A methionine near the end of the target's chain sits between the two helices of a 64-residue minibinder, touching both. The target is a MobA-like NTP transferase domain-containing protein from Pseudoxanthomas, and the site also takes in a proline-rich loop bearing a tryptophan. All structures and outcomes here are computed predictions, and none has been tested by experiment.

Target sequence: MTREWRAVLLAGGRSSRMGTEKAALPWGDGTLLKHMRTLLLAAGANDVVVSGNHPQFDGIPDGMPDTGPMGALAQLAPRLQDGTWMVVPVDMPLLSADLLQALLATDAACACVEDHPLPMVLRIDARVRAVMDEIGACEERARSLRALQARLQARCMPAPPWRAALRNCNTPEAWSALRAMR

Starting binder: SKKYKRKDFTPLEQRAAERELRELKEEYARVERRYAASGRTDPGLAAALRMLAELIRQYADYLQ

The predicted pose of the binder on its target:
Amino acid sequence: MTREWRAVLLAGGRSSRMGTEKAALPWGDGTLLKHMRTLLLAAGANDVVVSGNHPQFDGIPDGMPDTGPMGALAQLAPRLQDGTWMVVPVDMPLLSADLLQALLATDAACACVEDHPLPMVLRIDARVRAVMDEIGACEERARSLRALQARLQARCMPAPPWRAALRNCNTPEAWSALRAMR
Amino acid sequence: SKKYKRKDFTPLEQRAAERELRELKEEYARVERRYAASGRTDPGLAAALRMLAELIRQYADYLQ
Repeated sequence: MTREWRAVLLAGGRSSRMGTEKAALPWGDGTLLKHMRTLLLAAGANDVVVSGNHPQFDGIPDGMPDTGPMGALAQLAPRLQDGTWMVVPVDMPLLSADLLQALLATDAACACVEDHPLPMVLRIDARVRAVMDEIGACEERARSLRALQARLQARCMPAPPWRAALRNCNTPEAWSALRAMR
Repeated sequence: SKKYKRKDFTPLEQRAAERELRELKEEYARVERRYAASGRTDPGLAAALRMLAELIRQYADYLQ
């Protein structure tokens, strides 16, 4: 990890399967959001921009109706300087420095793991920013991270080495299981 | 979808997968001890054991 990189932590929205905001779920002596932010800083992120209404972390609230992760990212884009960004969901408490390092080692404008739109490396420059703006302006059906990744010809890594790191808390059972592994 | 083999991955990916398998087995043992101590009734620990067993199987299968 020889180059400066920053992170976007997508912490807005609610999980319909959880019936609550995932960022506020208990984790260790704090919340899932706090855990994920700490994890990114410890992995070497020079800054972590939090998406969502989280004033304790200087979170940037969604200005428009819930538009999904692509909408949140597009809304944030004017605040993201050019350079290397790691876009991370709040619901992956086992995310590992090894996975982040593998993604950062790619030279592509965009990289992710097969079948997992997040975590995603995004190397923002004028061209990438223009694509983010175009996708962000699409109707809901077309406004997706998959659409962004297709347009940027994202490099996809095989999933099997990373399955544990990619486990998420999308259901109460998944959250209970992951929390019990502490 | 596609079934991967150990040789399909970089040395970094192989080492990461081997570390994960070892750590998952250790975690399984720790959670199993907690589950046994609870009288094998805690549904959260039971769910964790199921998830760990599946992950261990997937990693072991891939590392063949």

That methionine is target M181, and the loop includes target P158, P160, P161 and W162. Each trial makes replacements in the working design, the best binder so far.

## Trial 1: Y59→L

Binder Y59, in the second helix, hydrogen-bonds to the target backbone at P161, R163 and A164. What does Y59→L do?

Prediction: Computed binding is about level, and Y59 stays. Leucine loses the hydrogen bonds and only grazes target P160 and P161. The contacts do not explain why this costs so little.

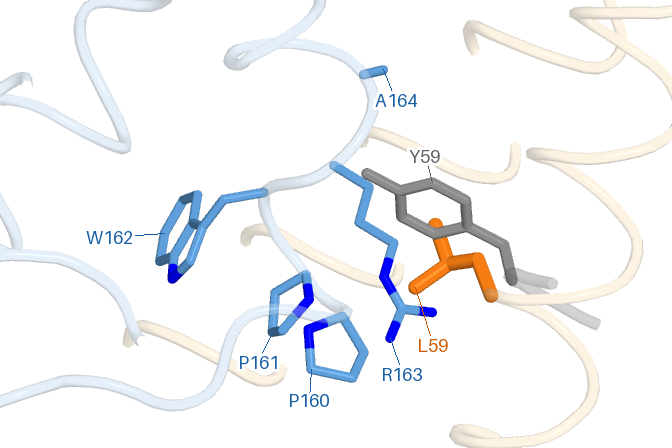
Y59→L, with the old side chain in gray, the new one in orange and target residues P160 to A164 in blue. These views use one predicted model apiece and draw its polar contacts as dashes; the text counts only contacts that most of the models share.

## Trial 2: Y4→M + A16→M

Y4, in the binder's opening loop, hydrogen-bonds to target E114 and lies against P158 and P160, while binder A16 touches target W162. How does Y4→M + A16→M fare?

Prediction: The pair scores below the working design and is dropped. The binder cannot be placed reliably, so its new contacts are unknown, and this trial cannot separate the two replacements.

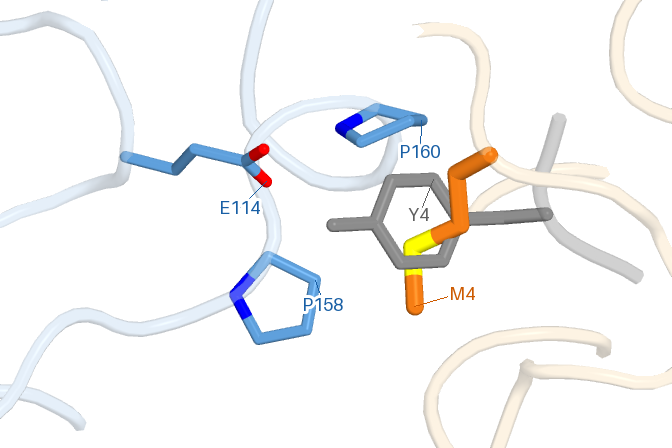
Y4→M beside target E114, P158 and P160.

## Trial 3: Y4→N

Binder Y4 offers a hydrogen bond to target E114 and a ring to the nearby prolines. What happens with the small, polar replacement Y4→N?

Prediction: Computed binding goes down, and Y4 stays. No dependable pose emerges. Asparagine can form hydrogen bonds, but it probably lacks the reach and flat surface of tyrosine.

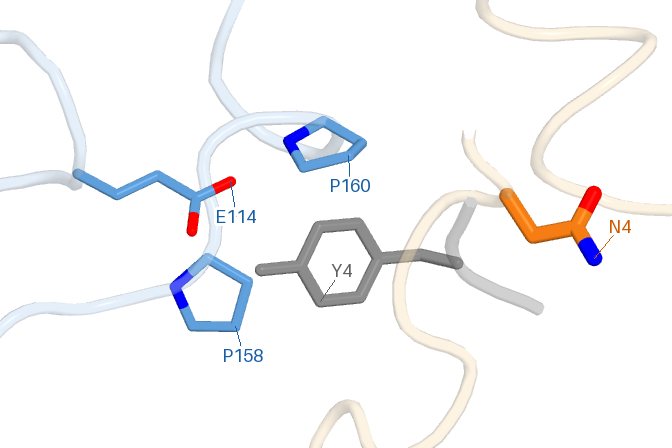
Y4→N laid onto the earlier design's pose, with target E114, P158 and P160.

## Trial 4: Y4→M

What about Y4→M alone, which puts a flexible, nonpolar chain where the ring meets target E114, P158 and P160?

Prediction: The variant is predicted to bind worse and is set aside. Its placement is again uncertain. Since neither a polar nor a greasy substitute serves, tyrosine's combination of ring and hydroxyl likely helps anchor the loop.

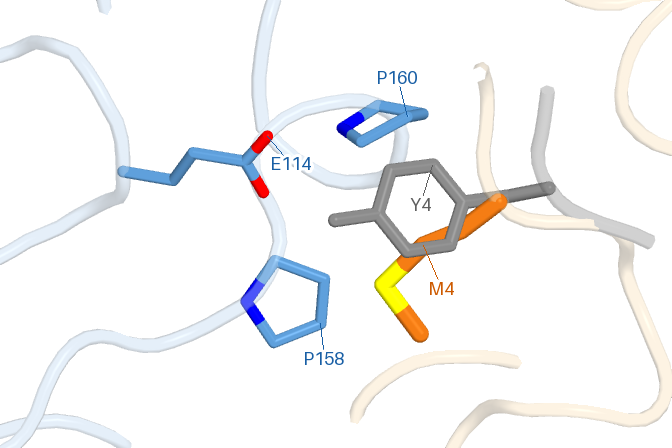
Y4→M with target E114, P158 and P160.

## Trial 5: L12→F

Binder L12, in the first helix, rests against target A102. What comes of L12→F?

Prediction: Computed binding goes up sharply, and F12 enters the working design. Phenylalanine keeps the contact with target A102 and also reaches D98. The larger ring plausibly covers a stretch of target helix that leucine leaves open.

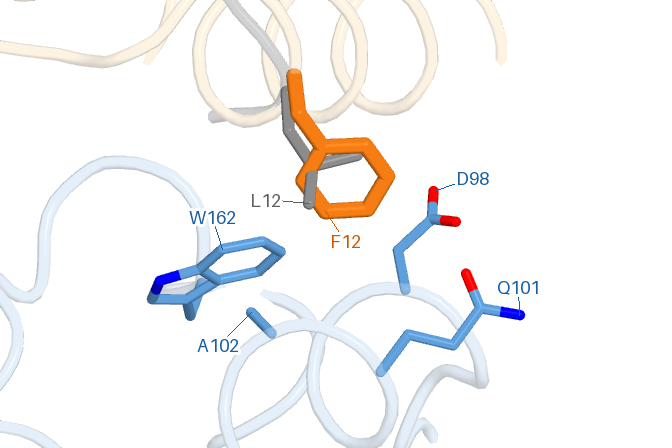
L12→F among target D98, Q101, A102 and W162.

## Trial 6: A16→V

One helical turn along, binder A16 now touches target D98 and W162. How does A16→V compare?

Prediction: It scores about the same and is not adopted here. Valine touches only target W162. Elsewhere, gains such as a salt bridge from binder R50 to target E173 accompany the loss of binder E20's contact with target A164, so the changes may cancel.

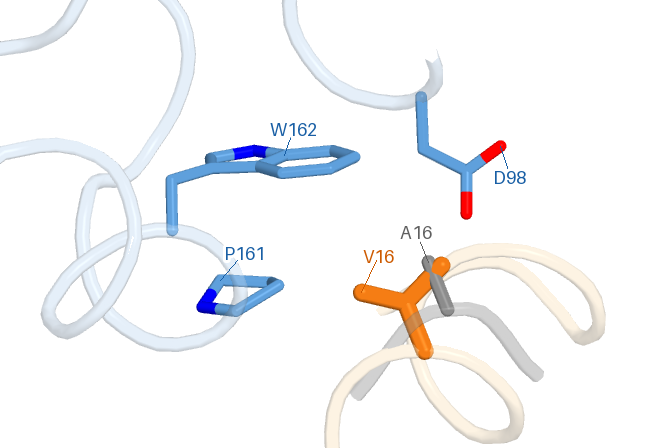
A16→V near target D98, P161 and W162.

## Trial 7: M51→F + L52→I

In the second helix, binder M51 nestles among target R167, A177, L178 and M181, and binder L52 also meets M181. What is the effect of M51→F + L52→I?

Prediction: The modelled interface deteriorates, and neither replacement is kept. Both new residues touch the same partners as before. A rigid ring or a branch near the backbone may fit less comfortably, but the contacts single out neither.

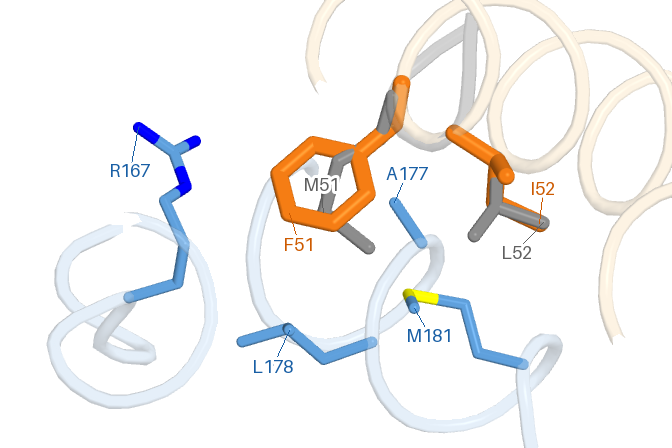
M51→F + L52→I against target R167, A177, L178 and M181.

## Trial 8: A16→V + E27→L

Binder A16 lies against target D98 and W162, and binder E27, further along the first helix, against target M181. Where does A16→V + E27→L land?

Prediction: It comes out ahead, and both replacements join the working design. V16 touches target W162, L27 touches target M181, and binder M51 gains target A174. Since A16→V alone makes little difference, the gain appears to need L27, perhaps because leucine suits a nonpolar methionine better than charged glutamate does.

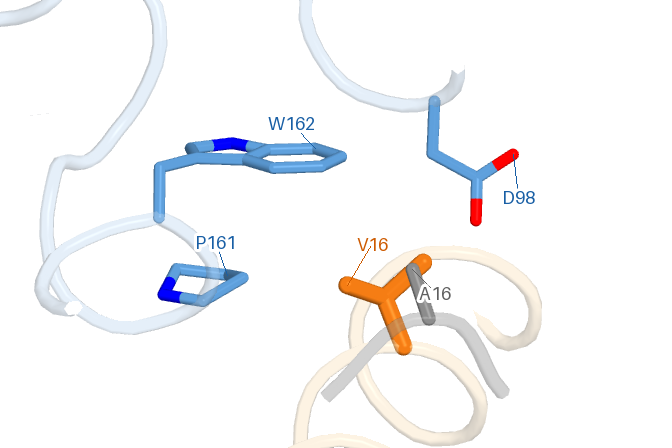
A16→V alongside target D98, P161 and W162.

## Trial 9: A47→F

Binder A47, in the second helix, faces target A177, alanine against alanine. What follows from A47→F?

Prediction: The variant scores far below the working design, which keeps A47. The ring touches target E173 as well as A177, but binder M51 loses target A174 and M181. Bulk here probably props the helices apart.

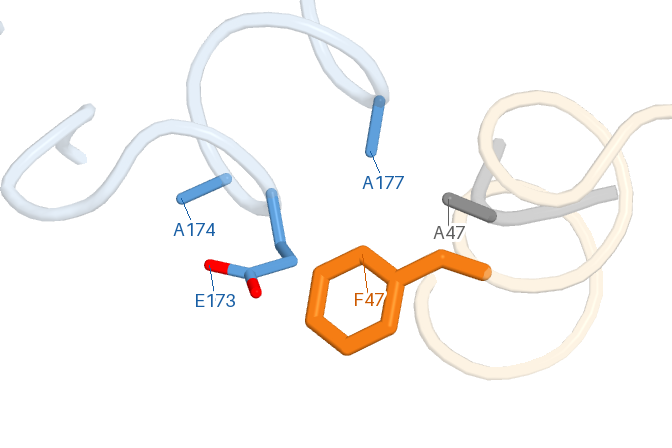
A47→F facing target E173, A174 and A177.

## Trial 10: F9→Y + A48→L

Binder F9, in the opening loop, lies on target P160 and P161, and binder A48 meets target A177. How does F9→Y + A48→L turn out?

Prediction: Computed binding goes down, and the pair is dropped. Y9 retains only target P160. L48 spreads over target A174, A177 and L178, while binder L27 leaves target M181 and binder R34 loses its hydrogen bond to the backbone of target A180. Either replacement could be responsible.

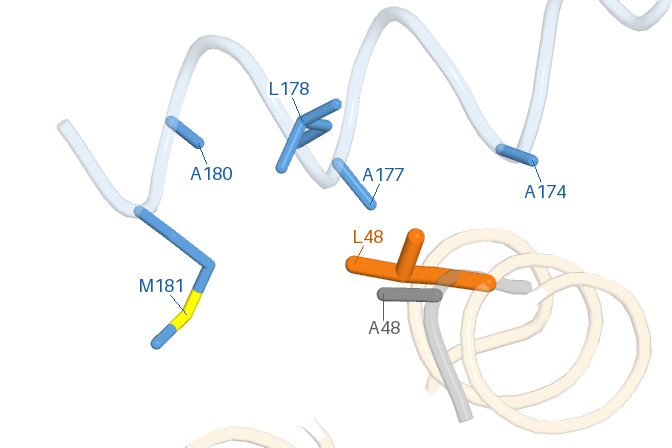
A48→L with target A174, A177, L178, A180 and M181.

## Trial 11: M51→F + Y62→Q

Binder M51 contacts target R167, A174, A177, L178 and M181, while binder Y62, late in the second helix, touches target P160. What does M51→F + Y62→Q bring?

Prediction: This variant is predicted to bind far worse and is discarded. It has no trustworthy pose. Crowding at position 51 and a polar amide beside the target proline are both possible causes.

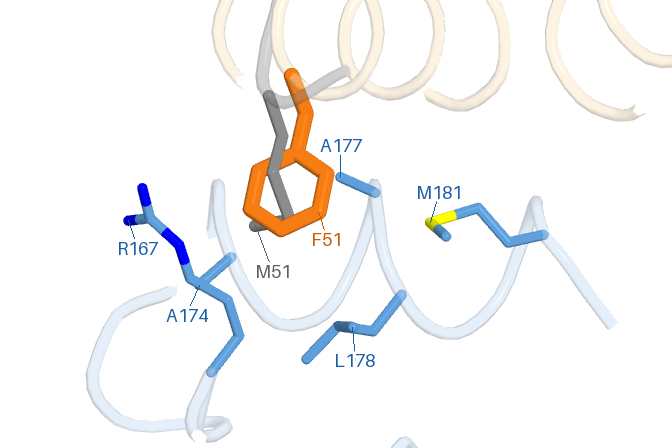
M51→F amid target R167, A174, A177, L178 and M181.

## Trial 12: E13→D + L52→G

Binder E13, in the first helix, leans on target P161, and binder L52 on target M181. What happens with E13→D + L52→G?

Prediction: The modelled interface deteriorates badly, so the working design is unchanged. D13 still meets target P161, but G52 has no lasting contact, and binder F9 and F12 lose target P161 and D98, respectively. Glycine removes nonpolar surface and tends to loosen helices, though the shorter aspartate may share the blame.

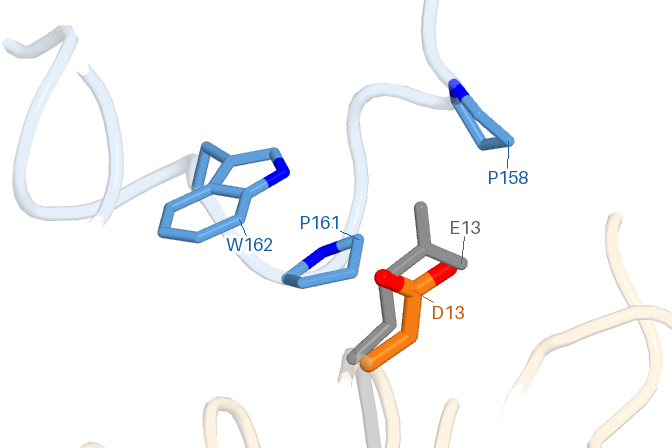
E13→D next to target P158, P161 and W162.

## Trial 13: Q58→E

Binder Q58, in the second helix, lies against the positively charged target R163. How does the acidic replacement Q58→E fare?

Prediction: Computed binding is essentially unchanged, and Q58 stays. Glutamate touches target R163 without forming a salt bridge. One does appear between binder E54 and target R167, with no evident benefit, perhaps because water competes for these charges.

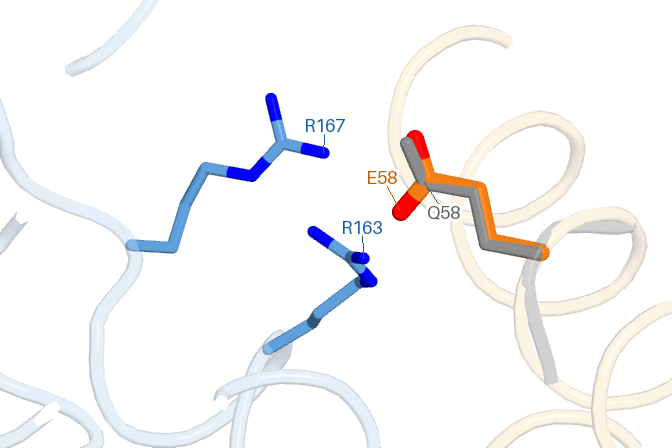
Q58→E near target R163 and R167.

## Trial 14: A48→F

The methyl group of binder A48 meets target A177. What is the result of A48→F?

Prediction: It comes out far behind, and A48 is retained. The binder shifts, with the ring on target A174, W175 and L178. Binder A47 loses target A177, and binder R34 loses its hydrogen bond to target A180. There seems to be too little room for a ring in the original pose.

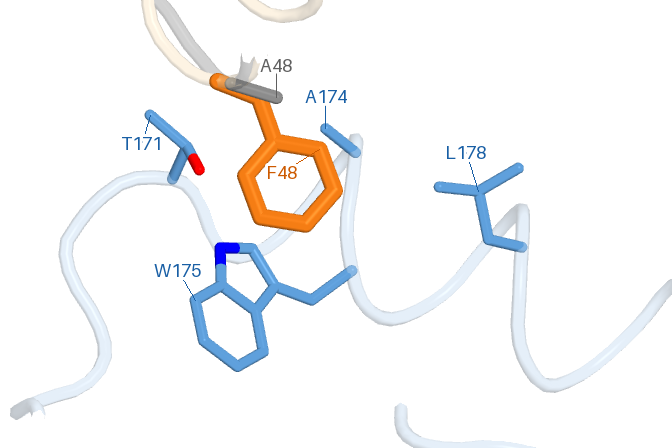
A48→F with the old binder laid onto the new pose, beside target T171, A174, W175 and L178.

## Trial 15: L55→M

Binder L55, in the second helix, sits against target R163, A164 and R167. What does L55→M change?

Prediction: The variant scores below the working design, so L55 remains. Methionine keeps target A164 and R167 but trades R163 for M181. Compact, branched leucine may fill this spot better than a more mobile chain.

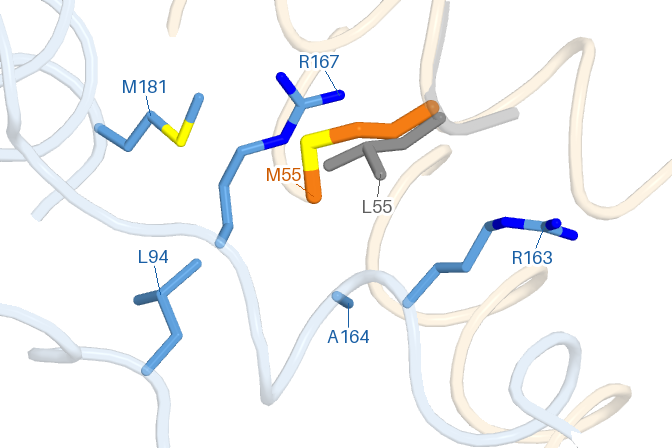
L55→M among target L94, R163, A164, R167 and M181.

## Trial 16: Y62→I

Binder Y62 touches only target P160. How does Y62→I compare?

Prediction: The modelled interface improves, and I62 is carried forward. Isoleucine keeps the proline contact, while binder Y59 stops resting against target R163. The contacts offer no clear explanation, although a compact nonpolar group may be all that the proline needs.

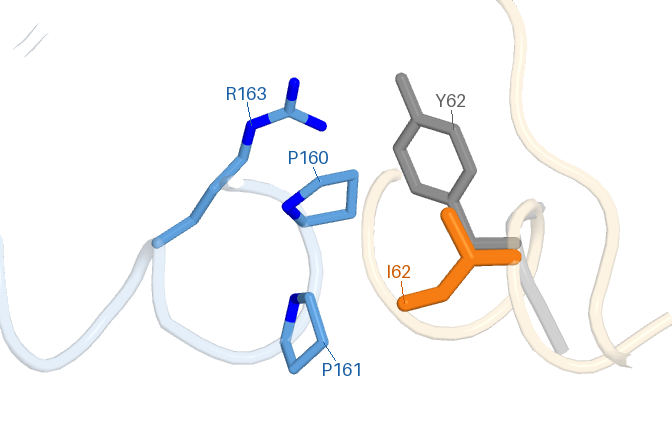
Y62→I beside target P160, P161 and R163.

## Trial 17: S1→M + A48→L

Binder S1, at the tip of the chain, has no settled contact with the target, and binder A48 touches target A177. What comes of S1→M + A48→L?

Prediction: The pair is predicted to bind worse and is not kept. M1 finds no steady partner. L48 adds target A174 and L178, and as in trial 10, binder L27 and R34 lose their respective links to target M181 and A180. The repetition suggests crowding at position 48, though leucine is never tried there alone.

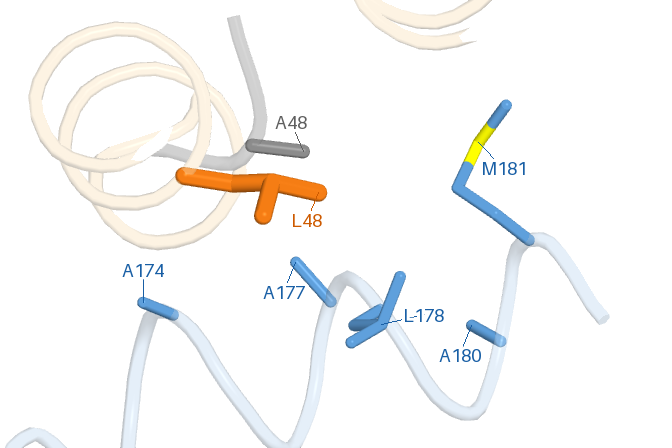
A48→L against target A174, A177, L178, A180 and M181.

## Trial 18: R19→L

Binder R19, in the first helix, forms a salt bridge with target D98. What does R19→L do?

Prediction: The two designs score about level, and R19 stays. Leucine makes no persistent target contact, while binder R50 pairs with target E173. The original bridge may contribute little, or the new one may compensate.

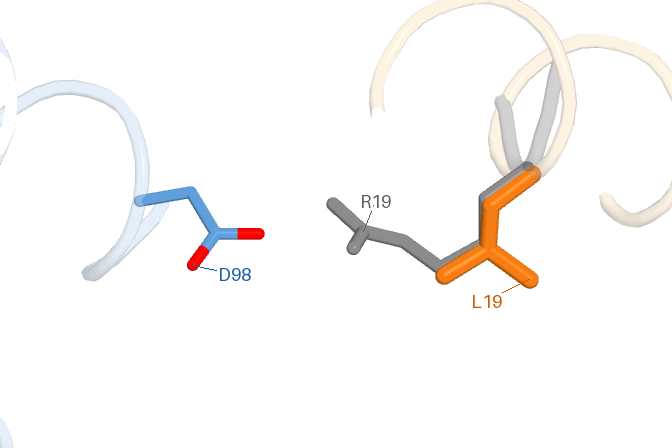
R19→L near target D98.

## Which design leads overall?

The design from trial 16, carrying L12→F + A16→V + E27→L + Y62→I, is predicted to bind far better than the start, and its interface is modelled with confidence.

Final binder: SKKYKRKDFTPFEQRVAERELRELKELYARVERRYAASGRTDPGLAAALRMLAELIRQYADILQ

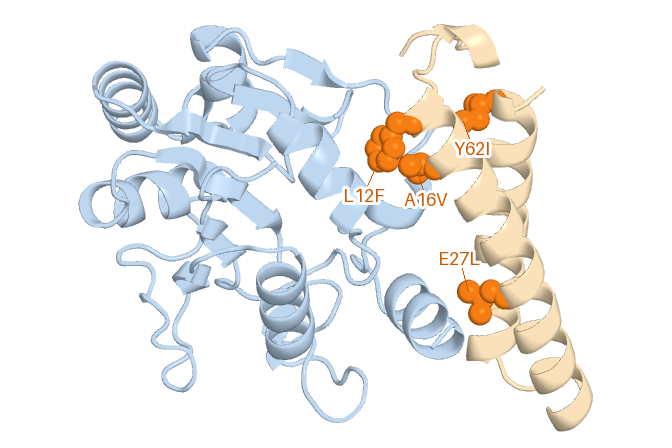
The whole final complex, with the target in pale blue, the binder in pale orange and the side chains that differ from the start as orange spheres.

## What does this target want from a binder?

The predictions favor nonpolar side chains sized to each patch. Around target E114 and the proline-rich loop, that means tyrosine at binder position 4 and isoleucine at 62, with binder F9 and E13 retained, though neither is varied alone. Near target D98 and W162, phenylalanine at 12 gives the largest computed gain, while alanine or valine serves at 16.

Around target M181, the favored binder residues are L27, M51 and L52, although the evidence for these comes from paired replacements. Leucine is preferred to methionine at 55, and positions 47 and 48 do best as alanine against target A177.

The modelled interface is less sensitive to the polar groups tested at binder positions 19, 58 and 59. What the predictions argue against is giving up Y4, making the paired changes tried at 51 and 52, and adding bulk at 47 or 48, where binder and target helices lie close together.